# Antibody Variants Against a Marinifilaceae Thioredoxin

The target was thioredoxin from Marinifilaceae: MRKIESAQELDNLLKEDKAIMLDFYADTCPPCQALMPTIEKLAEEYKGKIDIQKVDVHKFPKLRTKYGIGSIPTLLFIKESEIVDKTVGVIAESALKEKLDNLLHA

The starting antibody Fv, numbered sequentially along each chain, was: VH: QVQLVQSGAEVKKPGASVKVSCKASGYTFTYYTINWVRQAPGQGLEWMGEIFAVNGFAYYDEKFQGRVTMTRDTSISTAYMELSRLRSDDTAVYYCARDTFIIPIGLNYWGQGTTVTVSS VL: DIQMTQSPSFLSASVGDRVTITCRASQSIGKMLAWYQQKPEKAPKRLIYKASKLQSGVPSRFSGSGSGTEFTLTISSLQPEDFATYYCQQSSLLPLTFGQGTKLEIK

Predicted starting complex, target first:
Amino acid sequence: MRKIESAQELDNLLKEDKAIMLDFYADTCPPCQALMPTIEKLAEEYKGKIDIQKVDVHKFPKLRTKYGIGSIPTLLFIKESEIVDKTVGVIAESALKEKLDNLLHA
Amino acid sequence: QVQLVQSGAEVKKPGASVKVSCKASGYTFTYYTINWVRQAPGQGLEWMGEIFAVNGFAYYDEKFQGRVTMTRDTSISTAYMELSRLRSDDTAVYYCARDTFIIPIGLNYWGQGTTVTVSS
Amino acid sequence: DIQMTQSPSFLSASVGDRVTITCRASQSIGKMLAWYQQKPEKAPKRLIYKASKLQSGVPSRFSGSGSGTEFTLTISSLQPEDFATYYCQQSSLLPLTFGQGTKLEIK
Repeated sequence: MRKIESAQELDNLLKEDKAIMLDFYADTCPPCQALMPTIEKLAEEYKGKIDIQKVDVHKFPKLRTKYGIGSIPTLLFIKESEIVDKTVGVIAESALKEKLDNLLHA
Repeated sequence: QVQLVQSGAEVKKPGASVKVSCKASGYTFTYYTINWVRQAPGQGLEWMGEIFAVNGFAYYDEKFQGRVTMTRDTSISTAYMELSRLRSDDTAVYYCARDTFIIPIGLNYWGQGTTVTVSS
Repeated sequence: DIQMTQSPSFLSASVGDRVTITCRASQSIGKMLAWYQQKPEKAPKRLIYKASKLQSGVPSRFSGSGSGTEFTLTISSLQPEDFATYYCQQSSLLPLTFGQGTKLEIK
């Protein structure tokens, strides 16, 4: 699973015409770390279908503000440069998989 | 259905202020921006600024900096544009329009327009 | 700011004609360009976004192409309802800027 390393990289990603999920997280966030194995598993399962990447909110506080990210973890589901869904907090694997399947067929 | 419905026409004197409203429906208001664009009689389109519905941050074209204020009320899915110290060349139709929150890709839904006439 | 220059400013054509309108940006905008149609006393309507993507519900006779600094809108066979003013608009950099418009009238 790729990590966003610059604001420009995120901008370029969002201009692509594909399904994207962004995980807004921090290393010091226990719920974020608890969710990470699930996200890594699904990133591999949806490889080539959904681009799943993570954004460190401590490294990029301006991106946190721009995207209105309060509590973490927050997942944004994006297709054709539009937010189509958002989750806040830890989410069960089955519920997350359902949202990813919906994103593919949006 | 996505709709943007604007407040009615206004007639103002030079030096006054005007506040135009834009009520959104049919979509998740906080997922998008509201942009304000004006068009003087017989002229082209002029972008004034945008407001991020999620957090209320606004960016204004330099030409309007200091005279324009864009706000929103997420509880009623409504955006506002206020233009102060009006002058005759502010006579125009004022549109609100929606763009994606993430990056601008174009204004895909527009309000019906609000005519503001500034005359002495 | 990025200046957008349309050409021509005024175009006269007949039903059935192929029409091409061009838009030039003062610096590269990649593919971040939209095309709008506006009829008198109506709000603009987006036809094309990201230079070449057709908005849902827009007839296939409309097409867009280009990247960088040069872009075209093509109407392959002009219909009576296509007589309007057309605007391009860049979305690469704030402030968002429009071309000056191209008025398309019946010949």

All structures and binding outcomes were predictions from a modeled interface, not measurements.

## The heavy-chain and light-chain loops

Design 1 changed heavy-chain phenylalanine 52 to tyrosine, valine 54 to isoleucine and isoleucine 103 to glutamate. The original contacts were unknown, because the starting antibody, the first working design, could not be placed reliably on the target. The combination was predicted to weaken binding, and its placement was also uncertain.

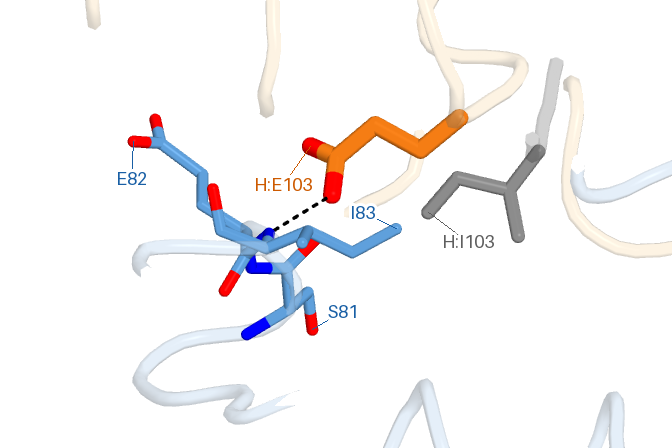
Heavy-chain isoleucine 103 to glutamate near target Ser81, Glu82 and Ile83 (blue), with the old side chain (gray) overlaid on the pose of the new (orange). These views use one predicted model apiece and draw its polar contacts as dashes; the text goes by what most predictions agree on, which may be fewer bonds.

Design 2 changed heavy-chain phenylalanine 52 to aspartate and isoleucine 103 to tryptophan. The pair was predicted to be deleterious, with no dependable structure to explain why.

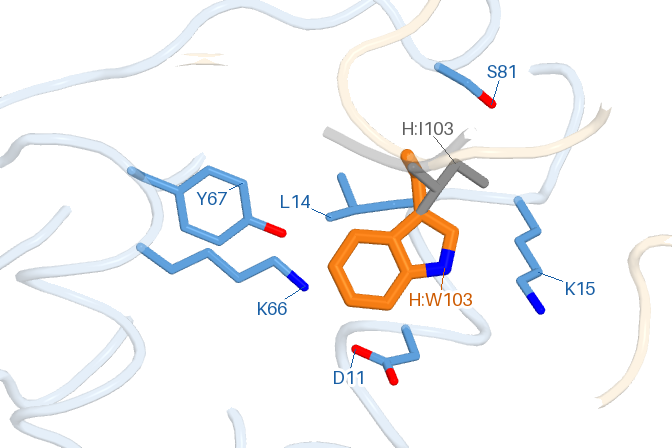
Heavy-chain isoleucine 103 to tryptophan, with target Leu14, Lys15 and Ser81.

Design 3 converted heavy-chain isoleucine 102 to tryptophan and light-chain lysine 50 to glutamate. Predicted binding weakened. The pose remained unsettled, and the effects of added bulk and reversed charge could not be separated.

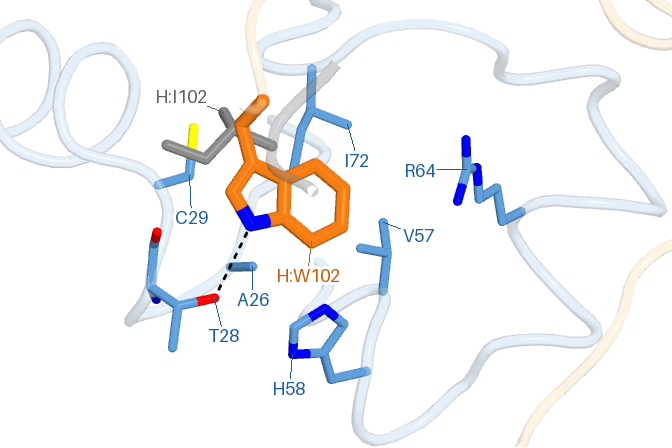
Heavy-chain isoleucine 102 to tryptophan, overlaid on the new pose near target Cys29, Val57 and Ile72.

Design 4 changed only heavy-chain isoleucine 102 to phenylalanine and was predicted to be deleterious. Although its contacts were uncertain, the result suggested that an aromatic ring suited this CDR-H3 position poorly.

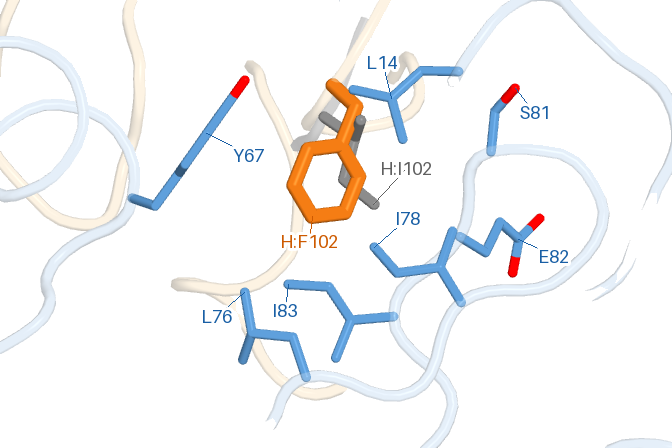
Heavy-chain isoleucine 102 to phenylalanine, with target Leu14, Tyr67 and Ile78.

Design 5 combined heavy-chain tyrosine 31 to arginine, phenylalanine 101 to tyrosine and isoleucine 102 to valine. Together they were predicted to weaken binding, and no trustworthy pose pointed to a cause.

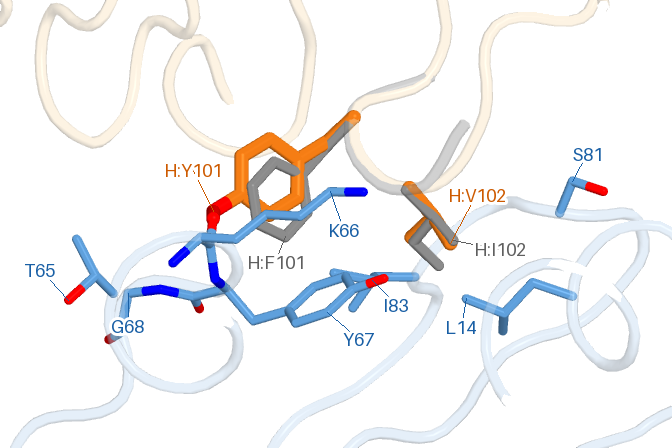
Heavy-chain isoleucine 102 to valine and phenylalanine 101 to tyrosine, near target Leu14, Tyr67 and Ile83.

Design 6 changed heavy-chain isoleucine 105 to serine and light-chain lysine 50 to aspartate. The predicted effect was deleterious, and the interface stayed unresolved.

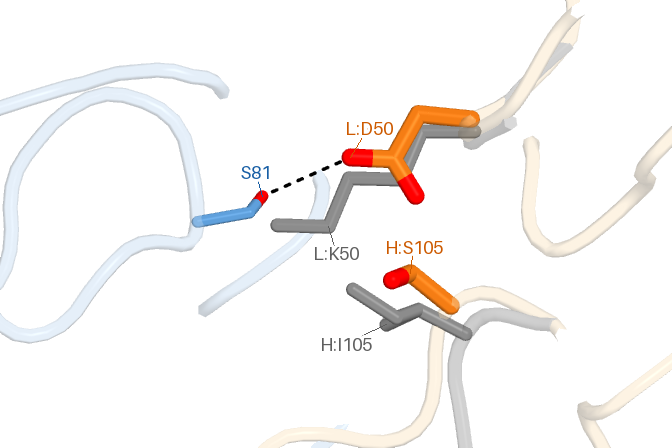
Light-chain lysine 50 to aspartate and heavy-chain isoleucine 105 to serine, overlaid on the new pose near target Ser81.

Design 7 paired heavy-chain phenylalanine 52 to aspartate with light-chain lysine 53 to isoleucine. Binding was predicted to weaken relative to the start, which remained the working design. Again, no contacts could be assigned.

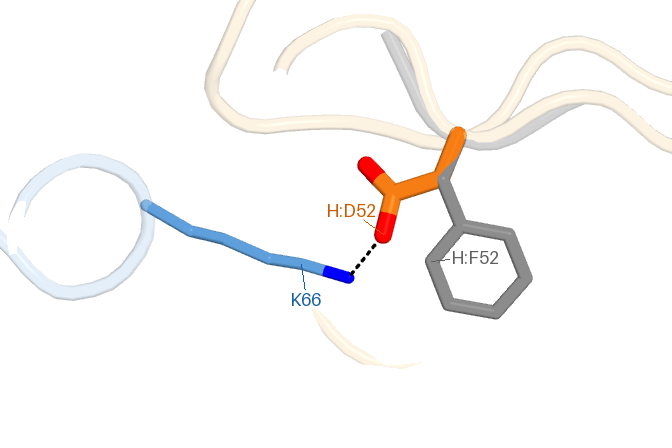
Heavy-chain phenylalanine 52 to aspartate, overlaid on the new pose beside target Lys66.

## CDR-H3 and its neighbors

Design 8 changed heavy-chain phenylalanine 101, whose contacts were unknown, to leucine. This was predicted to be beneficial and gave a new working design. The antibody now had a defined pose, with the leucine against target Tyr67. A smaller, still hydrophobic side chain probably fitted better beside that helix.

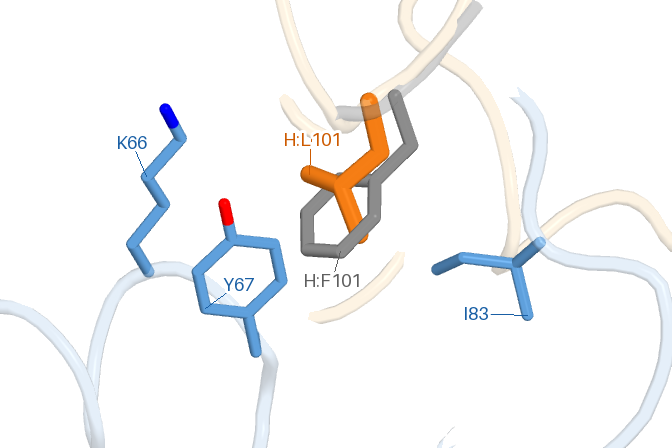
Heavy-chain phenylalanine 101 to leucine, with target Lys66, Tyr67 and Ile83.

Design 9 changed heavy-chain isoleucine 102 to valine. The isoleucine had lain among target Leu14, Tyr67, Ile78, Ser81, Glu82 and Ile83, its backbone hydrogen-bonded to target Lys66. The substitution was predicted to strengthen binding greatly and was kept.

Valine retained all these contacts except that with target Tyr67. Removing one carbon may have relieved crowding while preserving a branched hydrophobic shape, consistent with the poor showing of aromatic rings here. Design 5 had also contained this valine, so its benefit evidently could be masked by other residues or depend on them.

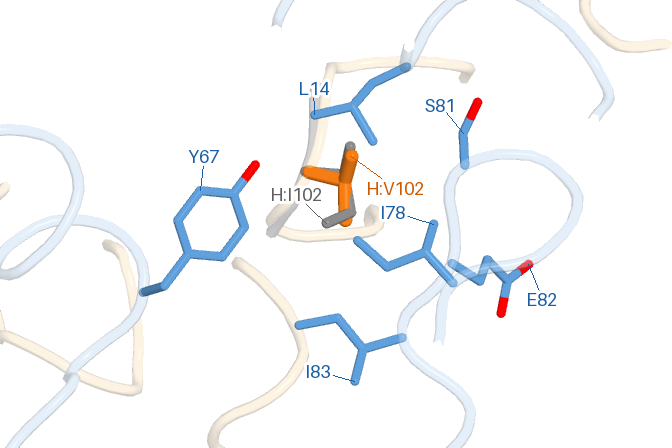
Heavy-chain isoleucine 102 to valine, among target Leu14, Tyr67, Ile78 and Ile83.

Design 10 changed heavy-chain phenylalanine 52 to tyrosine and threonine 100 to histidine. The phenylalanine had rested on target Lys66, while the threonine had touched target Ser81 and Glu82 and hydrogen-bonded to the Ser81 backbone. The pair was predicted to be strongly deleterious, and the pose became uncertain again. Histidine may have been unable to reproduce threonine's close fit, although the tyrosine could also have contributed.

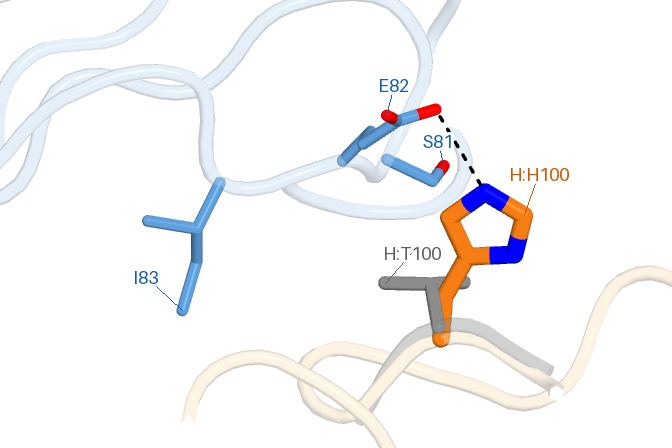
Heavy-chain threonine 100 to histidine, beside target Ser81, Glu82 and Ile83.

## The target strand and the Glu80 loop

Design 11 converted heavy-chain tyrosine 31 to tryptophan and phenylalanine 57 to isoleucine. The tyrosine, in CDR-H1, had contacted target Ile83 and Lys86, and the phenylalanine, in CDR-H2, target Thr65. Predicted binding strengthened, and both substitutions were carried forward.

Tryptophan lay along target Ile83, Val84 and Asp85, whereas isoleucine only grazed Thr65. Light-chain Tyr49 lost a hydrogen bond to target Glu80. Better packing along the strand may have outweighed these losses, but neither substitution was tested alone.

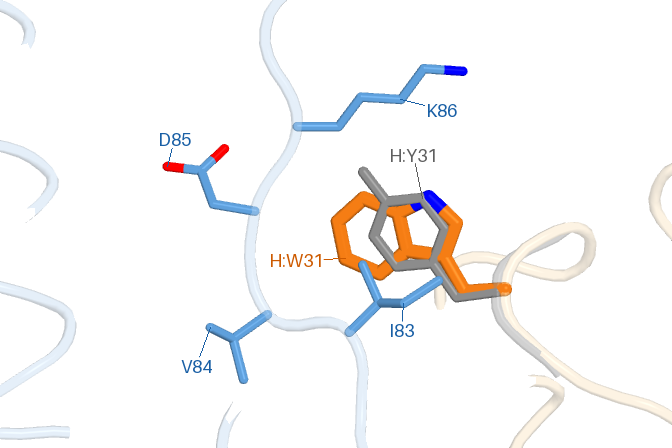
Heavy-chain tyrosine 31 to tryptophan, along target Ile83 through Lys86.

Design 12 changed light-chain tyrosine 49, a framework residue that just brushed target Glu80, to isoleucine. It was predicted to be about neutral and was not kept. Isoleucine made no persistent contact, while light-chain Lys53 exchanged packing against target Asp17 for a salt bridge with Glu80. The gains and losses apparently balanced.

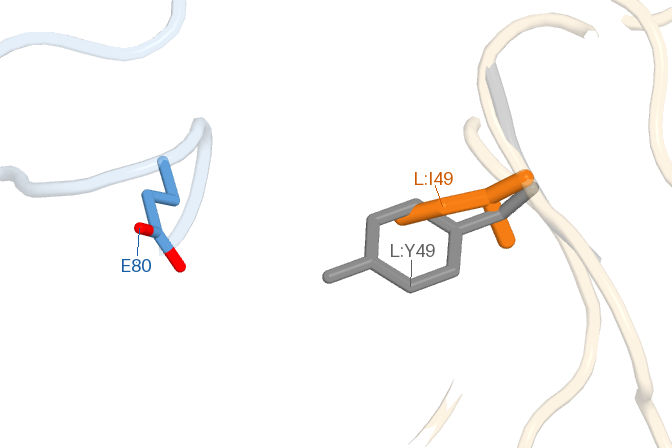
Light-chain tyrosine 49 to isoleucine, near target Glu80.

## Around the target helices

Design 13 changed heavy-chain leucine 101, then touching target Lys66, Tyr67 and Ile83, to tryptophan. This was predicted to weaken binding sharply. The ring reached target Leu76 but left Lys66. Heavy-chain Val54 lost contact with target Tyr67, and heavy-chain Thr100 and Val102 with target Glu82. Although Val102 gained a backbone hydrogen bond to target Tyr67 and packing against Ile78, the bulky ring probably displaced its neighbors from a better arrangement.

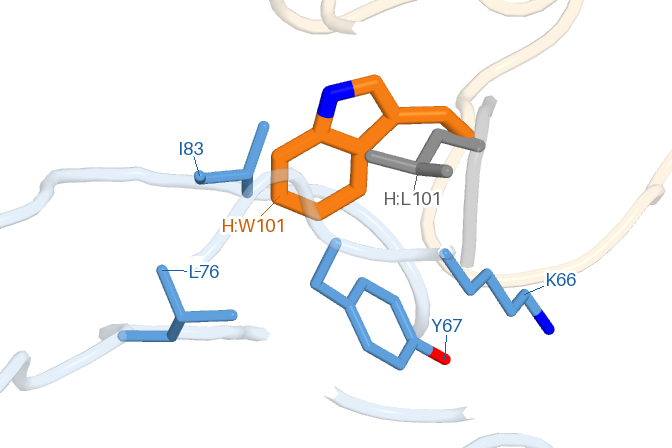
Heavy-chain leucine 101 to tryptophan, with target Lys66, Tyr67, Leu76 and Ile83.

Design 14 changed heavy-chain valine 54 to proline and isoleucine 103 to phenylalanine. The valine had covered target Tyr67 and Gly68, and the isoleucine target Leu14, Lys15 and Ser81. The predicted effect was severely deleterious.

Phenylalanine kept the same partners, but proline lost target Gly68. Despite some new packing elsewhere, heavy-chain Asn55 and Leu101 disengaged from target Lys66, and heavy-chain Val102 from target Glu82. Proline's constrained backbone may have reshaped CDR-H2, though crowding by phenylalanine could not be excluded.

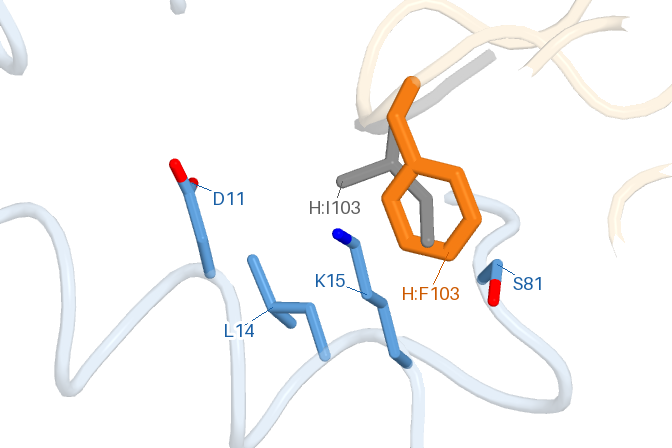
Heavy-chain isoleucine 103 to phenylalanine, near target Asp11, Leu14, Lys15 and Ser81.

Design 15 combined heavy-chain tyrosine 32 to arginine, asparagine 55 to histidine and valine 102 to isoleucine. The tyrosine had hydrogen-bonded to target Glu82 and the asparagine to the backbone of target Thr65 and Lys66, while the valine had sat against target Leu14 and Ser81 through Ile83. Binding was predicted to weaken greatly.

Arginine formed a salt bridge with target Glu82 and a hydrogen bond to the Ile83 backbone. However, histidine lost the hydrogen bond to target Lys66, and isoleucine again met Tyr67. Given design 9, renewed crowding at heavy-chain position 102 was a plausible contributor.

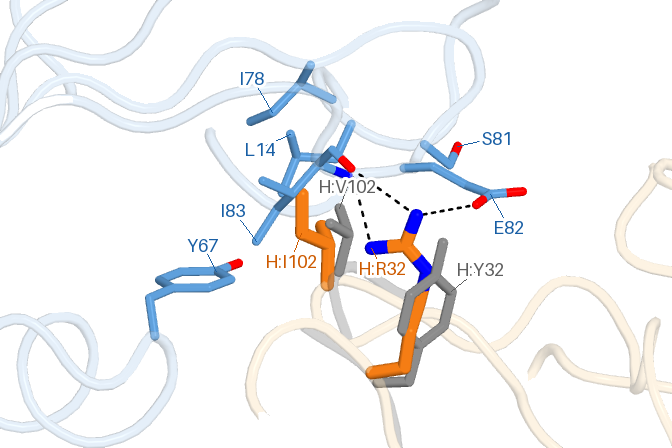
Heavy-chain valine 102 to isoleucine and tyrosine 32 to arginine, with target Tyr67, Glu82 and Ile83.

## The interface rim

Design 16 changed heavy-chain tryptophan 31 to phenylalanine, heavy-chain phenylalanine 52 to asparagine and light-chain tyrosine 49 to arginine. The old residues had respectively covered target Ile83 through Asp85, leaned on Lys66 and skimmed Glu80. The set was predicted to be beneficial and became the working design.

The new phenylalanine contacted target Ile83, Asp85 and Lys86. Asparagine hydrogen-bonded to the target Lys66 backbone, a bond that heavy-chain Asn55 gave up, and arginine formed salt bridges with target Asp17 and Glu80. Matching these acidic loops with a positive charge probably helped, but the credit could not be divided among the substitutions.

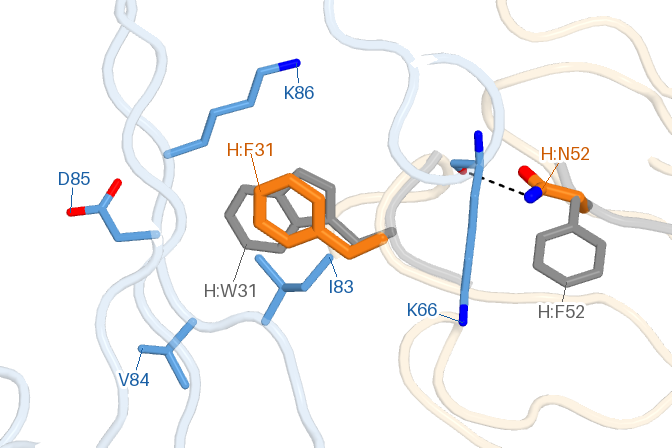
Heavy-chain tryptophan 31 to phenylalanine and phenylalanine 52 to asparagine, with target Lys66 and Ile83 through Lys86.

Design 17 changed heavy-chain valine 54 to asparagine, light-chain arginine 49 to tyrosine and light-chain lysine 53 to threonine. The valine had rested on target Tyr67 and Gly68, the arginine had bridged Asp17 and Glu80, and the lysine had scarcely reached Asp17. This combination was predicted to be strongly deleterious. All three replacements made only glancing contacts, so the lost packing and salt bridges were the likely causes.

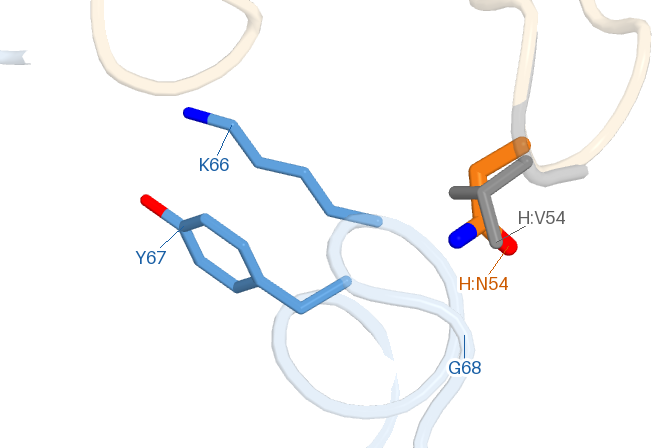
Heavy-chain valine 54 to asparagine, beside target Lys66, Tyr67 and Gly68.

## The whole interface

Design 16 was the best overall, with a confidently modeled interface and far stronger predicted binding than the start. It carried heavy-chain Phe31, Asn52, Ile57, Leu101 and Val102, together with light-chain Arg49.

Its sequence was: VH: QVQLVQSGAEVKKPGASVKVSCKASGYTFTFYTINWVRQAPGQGLEWMGEINAVNGIAYYDEKFQGRVTMTRDTSISTAYMELSRLRSDDTAVYYCARDTLVIPIGLNYWGQGTTVTVSS VL: DIQMTQSPSFLSASVGDRVTITCRASQSIGKMLAWYQQKPEKAPKRLIRKASKLQSGVPSRFSGSGSGTEFTLTISSLQPEDFATYYCQQSSLLPLTFGQGTKLEIK

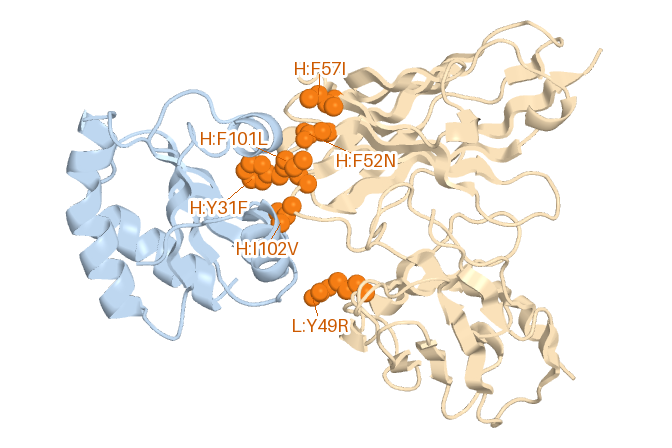
The final complex, with the target pale blue, the antibody pale orange and side chains differing from the start as orange spheres.

The predictions favored compact hydrophobic side chains in CDR-H3, with heavy-chain Leu101 against target Tyr67 and heavy-chain Val102 among target Leu14, Ile78 and Ile83. Single substitutions supported both choices.

The surrounding preferences rested on combined substitutions and modeled contacts. On the heavy chain, they were an aromatic ring at position 31 along the target strand, valine at 54 over target Tyr67 and Gly68, tyrosine at 32 hydrogen-bonding to target Glu82, and small polar residues at 52, 55 and 100 bonding to the target backbone. On the light chain, the predictions favored positive charges, with Arg49 and Lys50 facing the acidic patch of target Asp17 and Glu80.

They argued most clearly against aromatic bulk at heavy-chain positions 101 and 102. More tentatively, they disfavored histidine at heavy-chain 100, proline or asparagine at heavy-chain 54, and acidic residues at light-chain 50.